User: The target is the small ribosomal subunit protein bS20, from Bacteria.
Target sequence: MPNIKSAKKRVLVSKRRNAENTAKKSRVKTAVKKYNAAIAAGDVALAEQLLPATVSVIDRATSDGVFHPNTAARKKATLCRALDKLKKNA
The binder is an 89-residue minibinder.
Starting binder sequence: PSPEELREARERARRFIGQMRATVGAVENMVREGESPADIREIIRLARENLRRIRRKADELPVSPEARREFERALAEQEARLREILAAQ

Folding the sequences together gives this model.
């Protein structure tokens, strides 16, 4: 009954891939959360420290197919603009 | 104060307005990202502290009454945005 085994394998592979994508989205969400909290608190030094790592996590998830490139570009632009505004009077 | 000093003070006040908008914008970004109500409430507390710090710096600027009113309107807008977000939590 090779069709039954093939269907079970496809379900298991699909479940693993969904879990991996959820974990990748969660890592991006966690990084973006820490960054937004730093901006909201006015902590320029922390936001500057977090920005490269946050951009890297977004870029890696995008390379892995988790985000559309346009979505990733928008996320990164928002991060950079917020820091630029905070730094203008620092 | 000299005309140059008034111009510089007004430009600095506008940069403080930009900082206030970035502060509240970060809270809005956390809402859009689906952060928990507890996390949103805590960051609003920190955002309000940051707005108070910005206000204290702006209070020292030798700005015209018109520039002072511009700043106060912007601050009131950002405080209202935070109140609306908090009420939705």
Every structure and every change in binding discussed here is computed by a model; none of it is measured. The starting binder is the first reference. Take A47Q, in the binder's helix 2: what does it do to the interaction with the target?

Model: It is predicted to loosen the interaction severely, so the reference stays as it is. In the reference, Ala47 makes only marginal contact with the target's Ala40. With Gln47, the model no longer places the binder with confidence, so there are no new contacts to read. A likely reason is size: a longer, polar side chain may not fit where a small one sits close to the target.

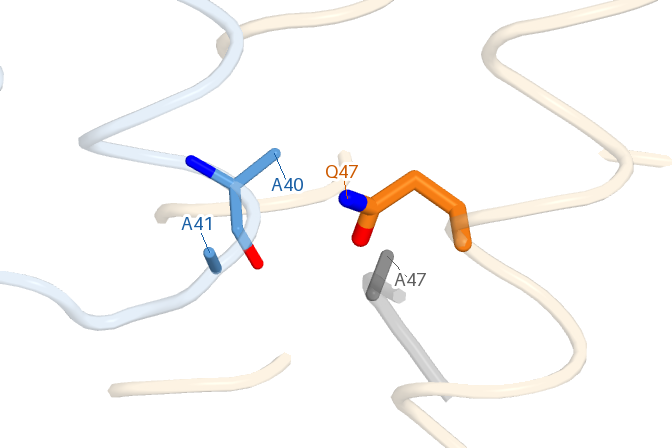
A47Q, with the old side chain in gray, the new one in orange and the target's Ala40 and Ala41 in blue. Each close-up shows one of several predicted models, with close polar atoms joined by dashes; some don't hold up in repeat predictions, and the text doesn't count them.

User: Next is A22K, in helix 1. Following this mutation, how does the binder compare with the reference in its binding to the target?

Model: It is predicted to bind worse than the reference, and is not kept. Ala22 packs against the target's Lys85. Lys22 reaches further, touching Leu86, Lys88 and Asn89 and hydrogen-bonding to the backbone of Lys88. But the whole pose shifts: Arg15 loses Lys88, Gln19 loses Leu86 and Ala26 loses Asn36, while Ala26, Val27 and Met30 pick up other contacts. Putting a positive charge beside the target's lysines probably costs more than the new contacts return.

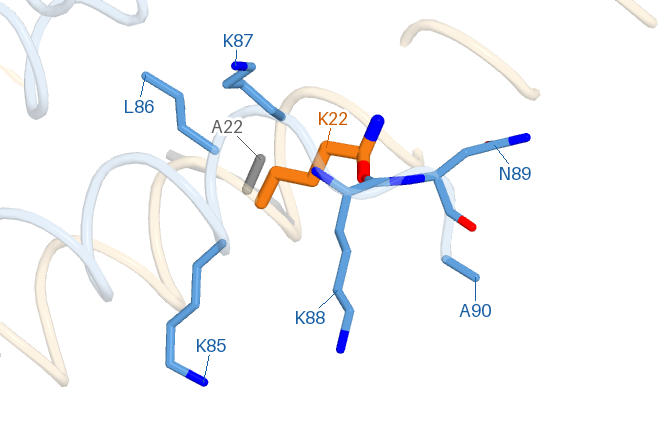
A22K, shown with the target's Lys85, Leu86, Lys87, Lys88, Asn89 and Ala90.

User: Now R53L, in helix 2. Is this candidate a worse binder than the reference?

Model: Yes, it is predicted to bind far worse, and the reference is unchanged. Arg53 hydrogen-bonds through its side chain to the backbone of the target's Ala41. Leu53 has no lasting contact with the target, and Ile43 also loses its packing on Ala40. Leucine cannot make a side-chain hydrogen bond, which plausibly explains much of the loss.

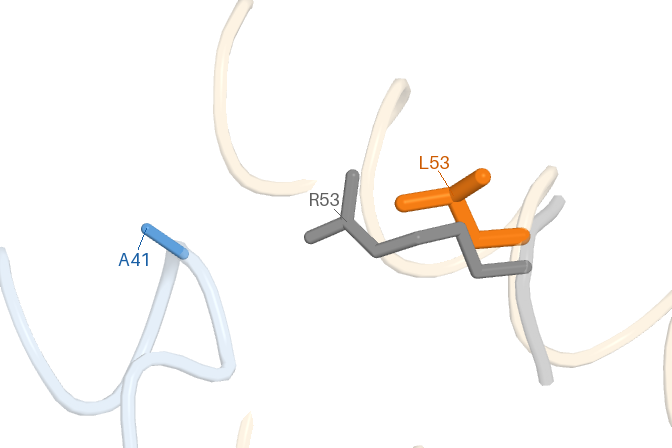
R53L, shown with the target's Ala41.

User: Back to position 47, this time with A47D. Would you tell me whether this candidate binds the target more tightly or more loosely than the reference?

Model: Much more loosely, according to the prediction, so Ala47 stays. As before, the starting point is a slight contact between Ala47 and the target's Ala40, and once again the model finds no pose it trusts. Aspartate is shorter than glutamine but charged, and a charge is probably unwelcome so close to the target's alanines. Neither polar replacement tried here is tolerated.

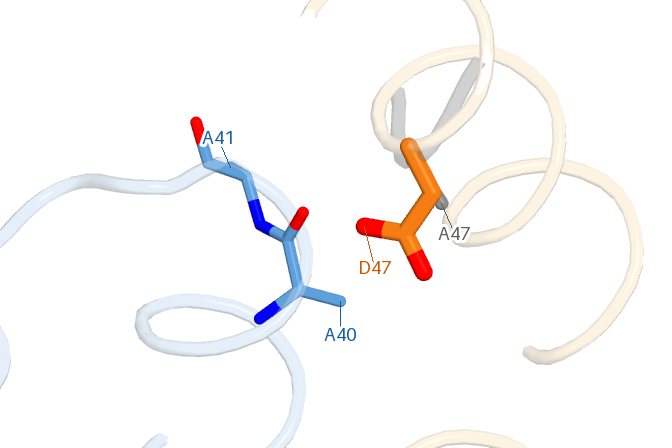
A47D, laid onto the earlier design's pose, with the target's Ala40 and Ala41.

User: And A22W, which puts a large aromatic ring at position 22? What does it do to the interaction?

Model: It is expected to loosen the interaction, and the reference stands. Where Ala22 packs only on the target's Lys85, Trp22 also covers Ile39, Ala82 and Leu86. The binder has to move, though. Arg15 loses Lys88, Gln19 loses Leu86 and Thr23 loses Ala40, while Met30 gains Ile39, and Glu35 and Ile43 gain contacts with Asn36. Trp22 is probably too bulky for the original pose, so its own extra contacts come at its neighbors' expense.

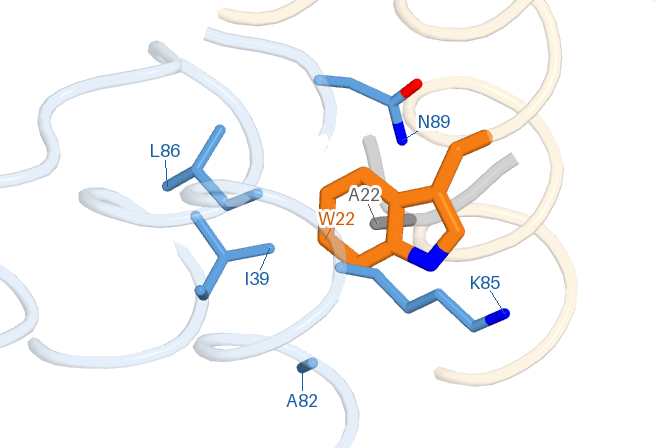
A22W, shown with the target's Ile39, Ala82, Lys85, Leu86 and Asn89.

User: Consider I43E, in helix 2. Following it, how does the binder compare with the reference?

Model: It is predicted to bind far worse than the reference, so Ile43 remains. Ile43 packs on the target's Ala37 and Ala40, a small nonpolar patch. With Glu43 the model cannot settle on a reliable pose. The likely reason is that a charged side chain gives up the nonpolar packing those alanines offer.

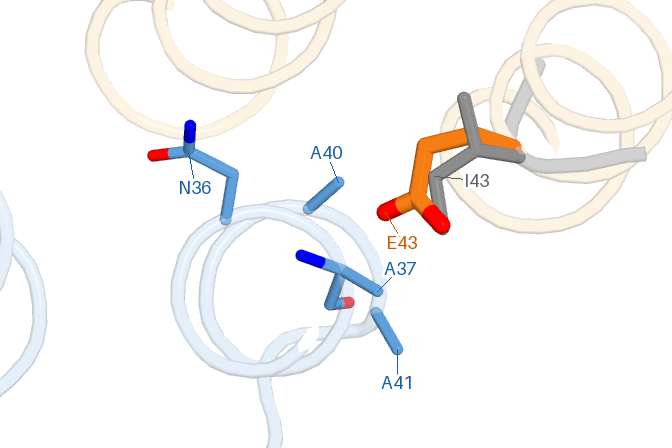
I43E, laid onto the earlier design's pose, with the target's Asn36, Ala37, Ala40 and Ala41.

User: What about E33Q, near the end of helix 1? Is it a worse binder than the reference?

Model: No, it is predicted to bind about the same, and the reference is retained. Glu33 forms a salt bridge with the target's Lys75. Gln33 is uncharged and cannot, but it packs on Lys29 and Val32, and its backbone takes over a hydrogen bond to Lys29 that Gly34 makes in the reference. Glu35 also gains a salt bridge with Lys33. These gains may offset the lost one.

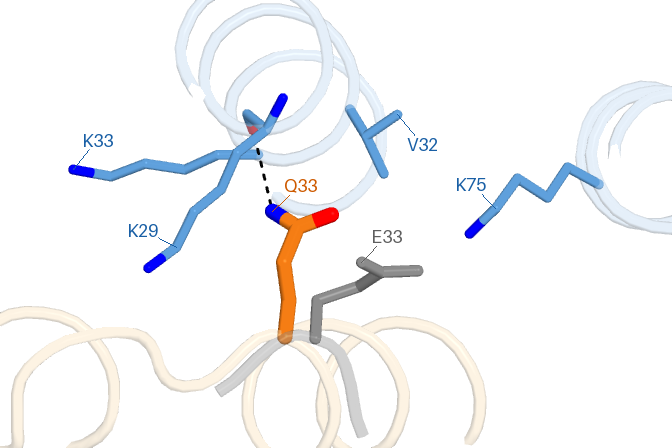
E33Q, shown with the target's Lys29, Val32, Lys33 and Lys75.

User: Position 22 again, with A22V. Does this candidate bind more tightly or more loosely than the reference?

Model: More tightly, by prediction, so A22V is carried forward and this candidate becomes the reference. Val22 keeps Ala22's packing on the target's Lys85 and adds Leu86. Nearby, Gln19 trades Leu86 for a hydrogen bond to the backbone of Asn89, Asn29 hydrogen-bonds to Asn36, and Met30 packs on Lys33, though Arg15 loses Lys88. Valine is nonpolar and only slightly larger than alanine, so it plausibly fills space here without the bulk of tryptophan or the charge of lysine.

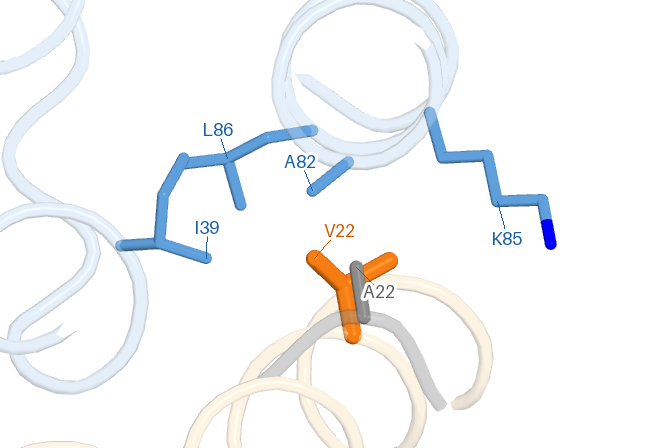
A22V, shown with the target's Ile39, Ala82, Lys85 and Leu86.

User: With Val22 in place, try N50M in helix 2. What does it do to the interaction?

Model: It is predicted to loosen it greatly, and the reference is kept. Asn50 hydrogen-bonds through its side chain to the backbone of the target's Ala40 and packs on Ala41. Met50 keeps the packing but cannot make that bond. Thr23 picks up a hydrogen bond to the same backbone, yet Asn29 loses its bond to Asn36. The missing polar contact from position 50 is the likeliest cause, though the size of the drop is more than these contacts clearly explain.

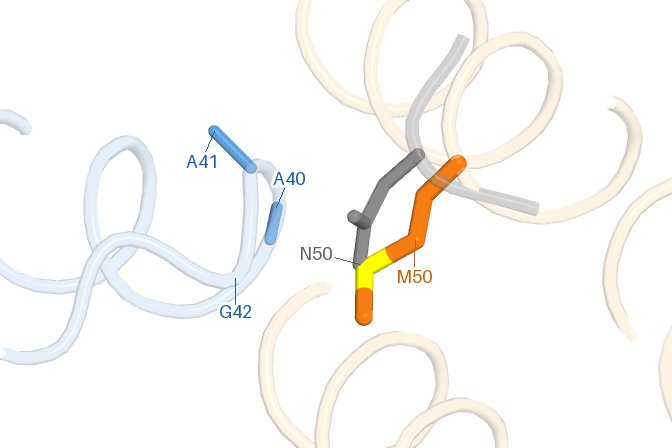
N50M, shown with the target's Ala40, Ala41 and Gly42.

User: I43M swaps one nonpolar side chain for another. Following it, how does the binder compare with the reference?

Model: It is predicted to bind comparably, so there is no change to carry forward. Ile43 packs on the target's Ala37 and Ala40; Met43 holds both and also touches Asn36. The nonpolar character that glutamate lacks is preserved, which probably explains why this position accepts methionine. The extra contact brings no clear predicted benefit.

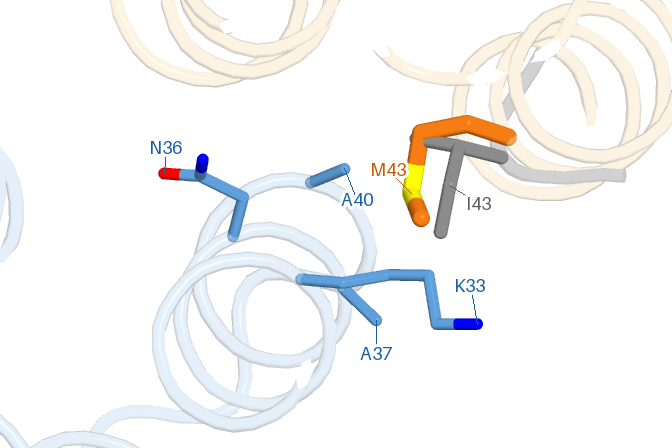
I43M, shown with the target's Lys33, Asn36, Ala37 and Ala40.

User: In helix 1, T23W is a big step up in size. Is it a worse binder than the reference?

Model: No, it is predicted to bind about the same, and Thr23 stays. Thr23 packs on the target's Ala40, while Trp23 covers both Ala40 and Gly42. Elsewhere, Asn50 gains a hydrogen bond to the backbone of Ala41 just as Arg53 loses its own, and Met30 lets go of Lys33. The larger nonpolar surface seems to be balanced by these losses.

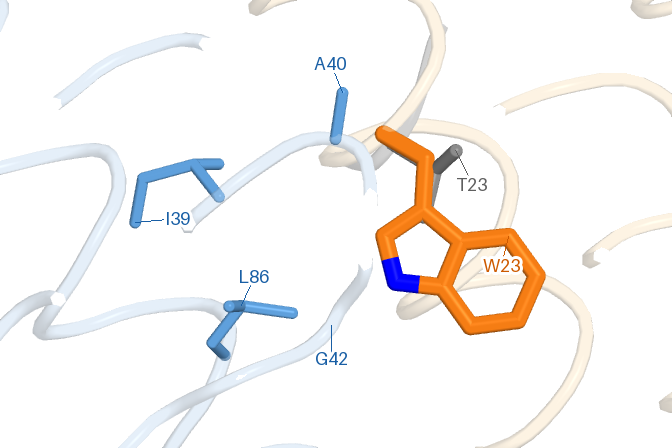
T23W, shown with the target's Ile39, Ala40, Gly42 and Leu86.

User: And T23D at the same position: more tightly or more loosely than the reference?

Model: Far more loosely, the model predicts, so it is dropped. Thr23's packing on the target's Ala40 gives way to an arrangement in which the model has little confidence. Asp23 is close to threonine in size, so charge is the more likely problem: this spot accepts a large aromatic ring, but apparently not a negative charge against alanine.

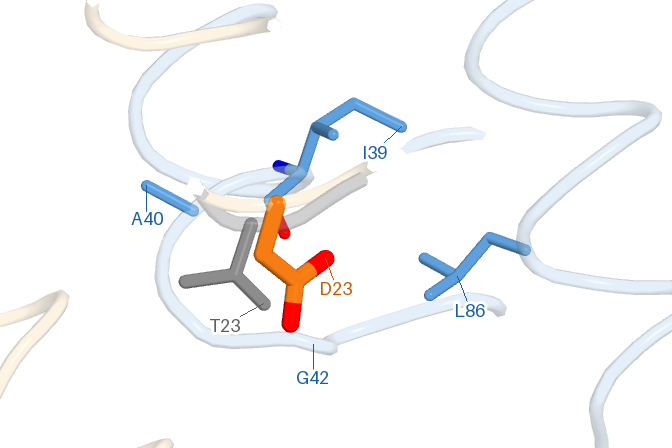
T23D, laid onto the earlier design's pose, with the target's Ile39, Ala40, Gly42 and Leu86.

User: R15K, in helix 1, keeps the positive charge. What does it do to the interaction?

Model: Nothing notable; the interaction is predicted to hold, and the reference is unchanged. Arg15 packs on the target's Asn89. Lys15 does too, and adds a hydrogen bond to the backbone of Lys88. The two side chains are alike in charge and reach, which probably makes them interchangeable here.

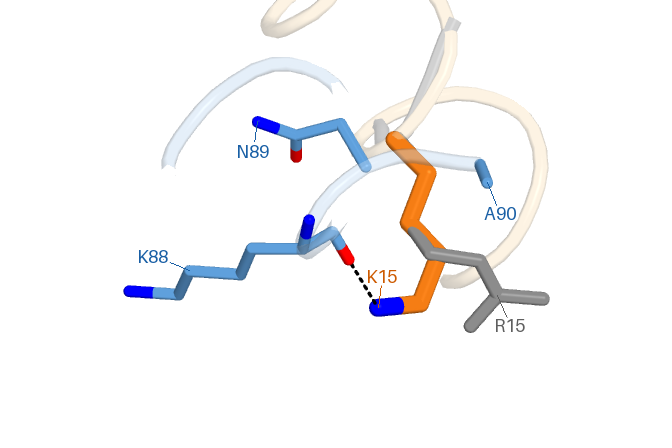
R15K, shown with the target's Lys88, Asn89 and Ala90.

User: E8A lies nearer the start of helix 1. How does this candidate compare with the reference?

Model: It is predicted to bind comparably, and Glu8 is retained. Neither Glu8 nor Ala8 has a lasting contact with the target, so removing the charge takes nothing away from the interface, which fits the flat result.

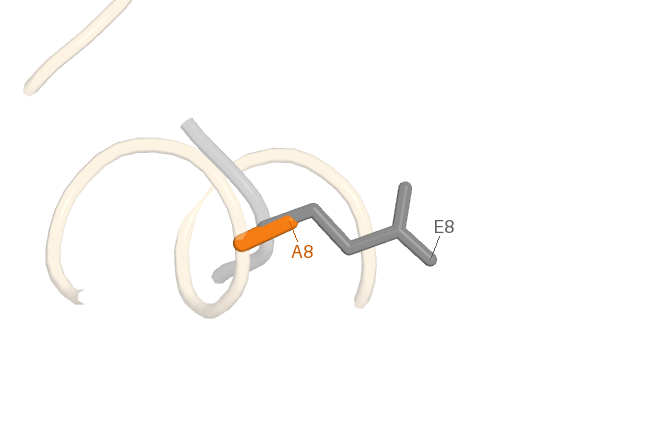
E8A, with no target residue close enough to be drawn.

User: A26V, in the middle of helix 1, adds a little nonpolar bulk. Is it a worse binder than the reference?

Model: No, it is predicted to bind better, so A26V joins A22V and this candidate is the new reference. Ala26 packs on the target's Ile39 and Ala40; Val26 packs on Ile39 and Asn36. Around it, Thr23 gains a hydrogen bond to the backbone of Ala40, Glu33 a salt bridge with Arg74, and Glu42 one with Lys33. Asn29 and Met30 lose contacts with Asn36 and Lys33. Valine's larger nonpolar surface probably suits Ile39, with the new polar contacts perhaps helping.

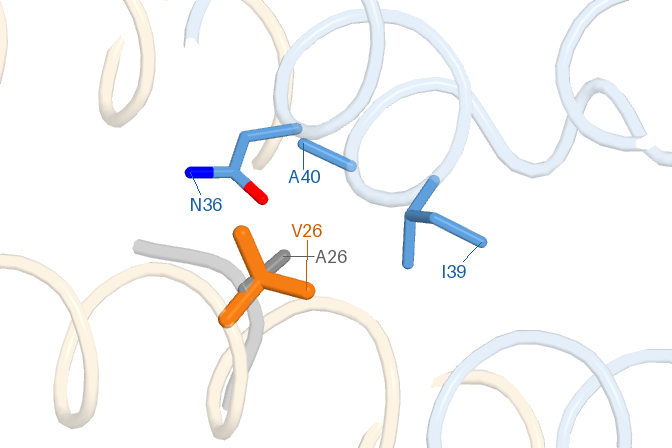
A26V, shown with the target's Asn36, Ile39 and Ala40.

User: Now Q19V, one turn before Val22. Does it bind more tightly or more loosely than the reference?

Model: Neither; it is predicted to bind about as well, and Gln19 stays. Gln19 packs on the target's Asn89 and hydrogen-bonds to its backbone. Val19 gives up that bond but packs on Leu86 as well as Asn89. Arg12 shifts its hydrogen bond from the backbone of Ala90 to that of Asn89, while Val22 loses Leu86 and Thr23 its bond to Ala40. Nonpolar packing gained and polar contacts lost seem to cancel out.

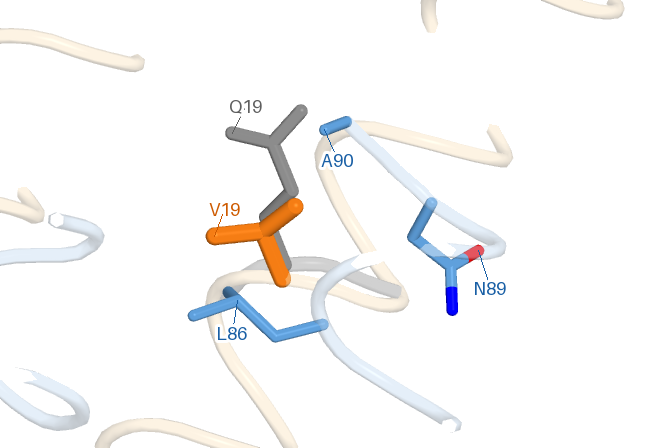
Q19V, shown with the target's Leu86, Asn89 and Ala90.

User: Which design is best overall?

Model: The one carrying A22V and A26V together, predicted to bind far better than the starting binder.
Final binder sequence: PSPEELREARERARRFIGQMRVTVGVVENMVREGESPADIREIIRLARENLRRIRRKADELPVSPEARREFERALAEQEARLREILAAQ

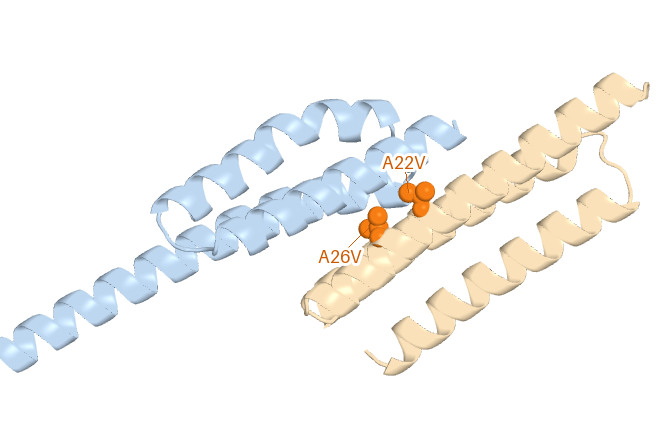
The whole final complex, with the target in pale blue, the binder in pale orange and the side chains that differ from the start as orange spheres.

User: So what does this target want from a binder?

Model: The predictions favor two helices that sit closely against the target's small nonpolar surface and hydrogen-bond to its exposed backbone.

In helix 1, positions 22 and 26 favor valine over alanine. At 22, lysine and tryptophan both shift the pose and are predicted to weaken binding, so modest nonpolar bulk is the safer choice. Position 23 takes threonine or tryptophan but not aspartate.

In helix 2, position 43 needs a nonpolar side chain: isoleucine and methionine serve equally, glutamate does not. Position 47 is best left as alanine, since glutamine and aspartate both fail there. Asn50 and Arg53 reach the target's backbone near Ala40 and Ala41, and the one nonpolar replacement tried at each is predicted to be very costly.

The target is rich in lysine, so acidic residues at the rim make sense: in the final model Glu33, Asp39 and Glu42 all form salt bridges. Glutamine at 33 did no predicted harm in the starting binder, however, so that one charge may be dispensable. Positions 15 and 19 tolerate the swaps tried, and position 8 appears to lie outside the interface.

What to avoid is a charge pressed against the alanines, or bulk that forces the helices to move. More contacts at one residue do not guarantee a better predicted binder if its neighbors lose theirs.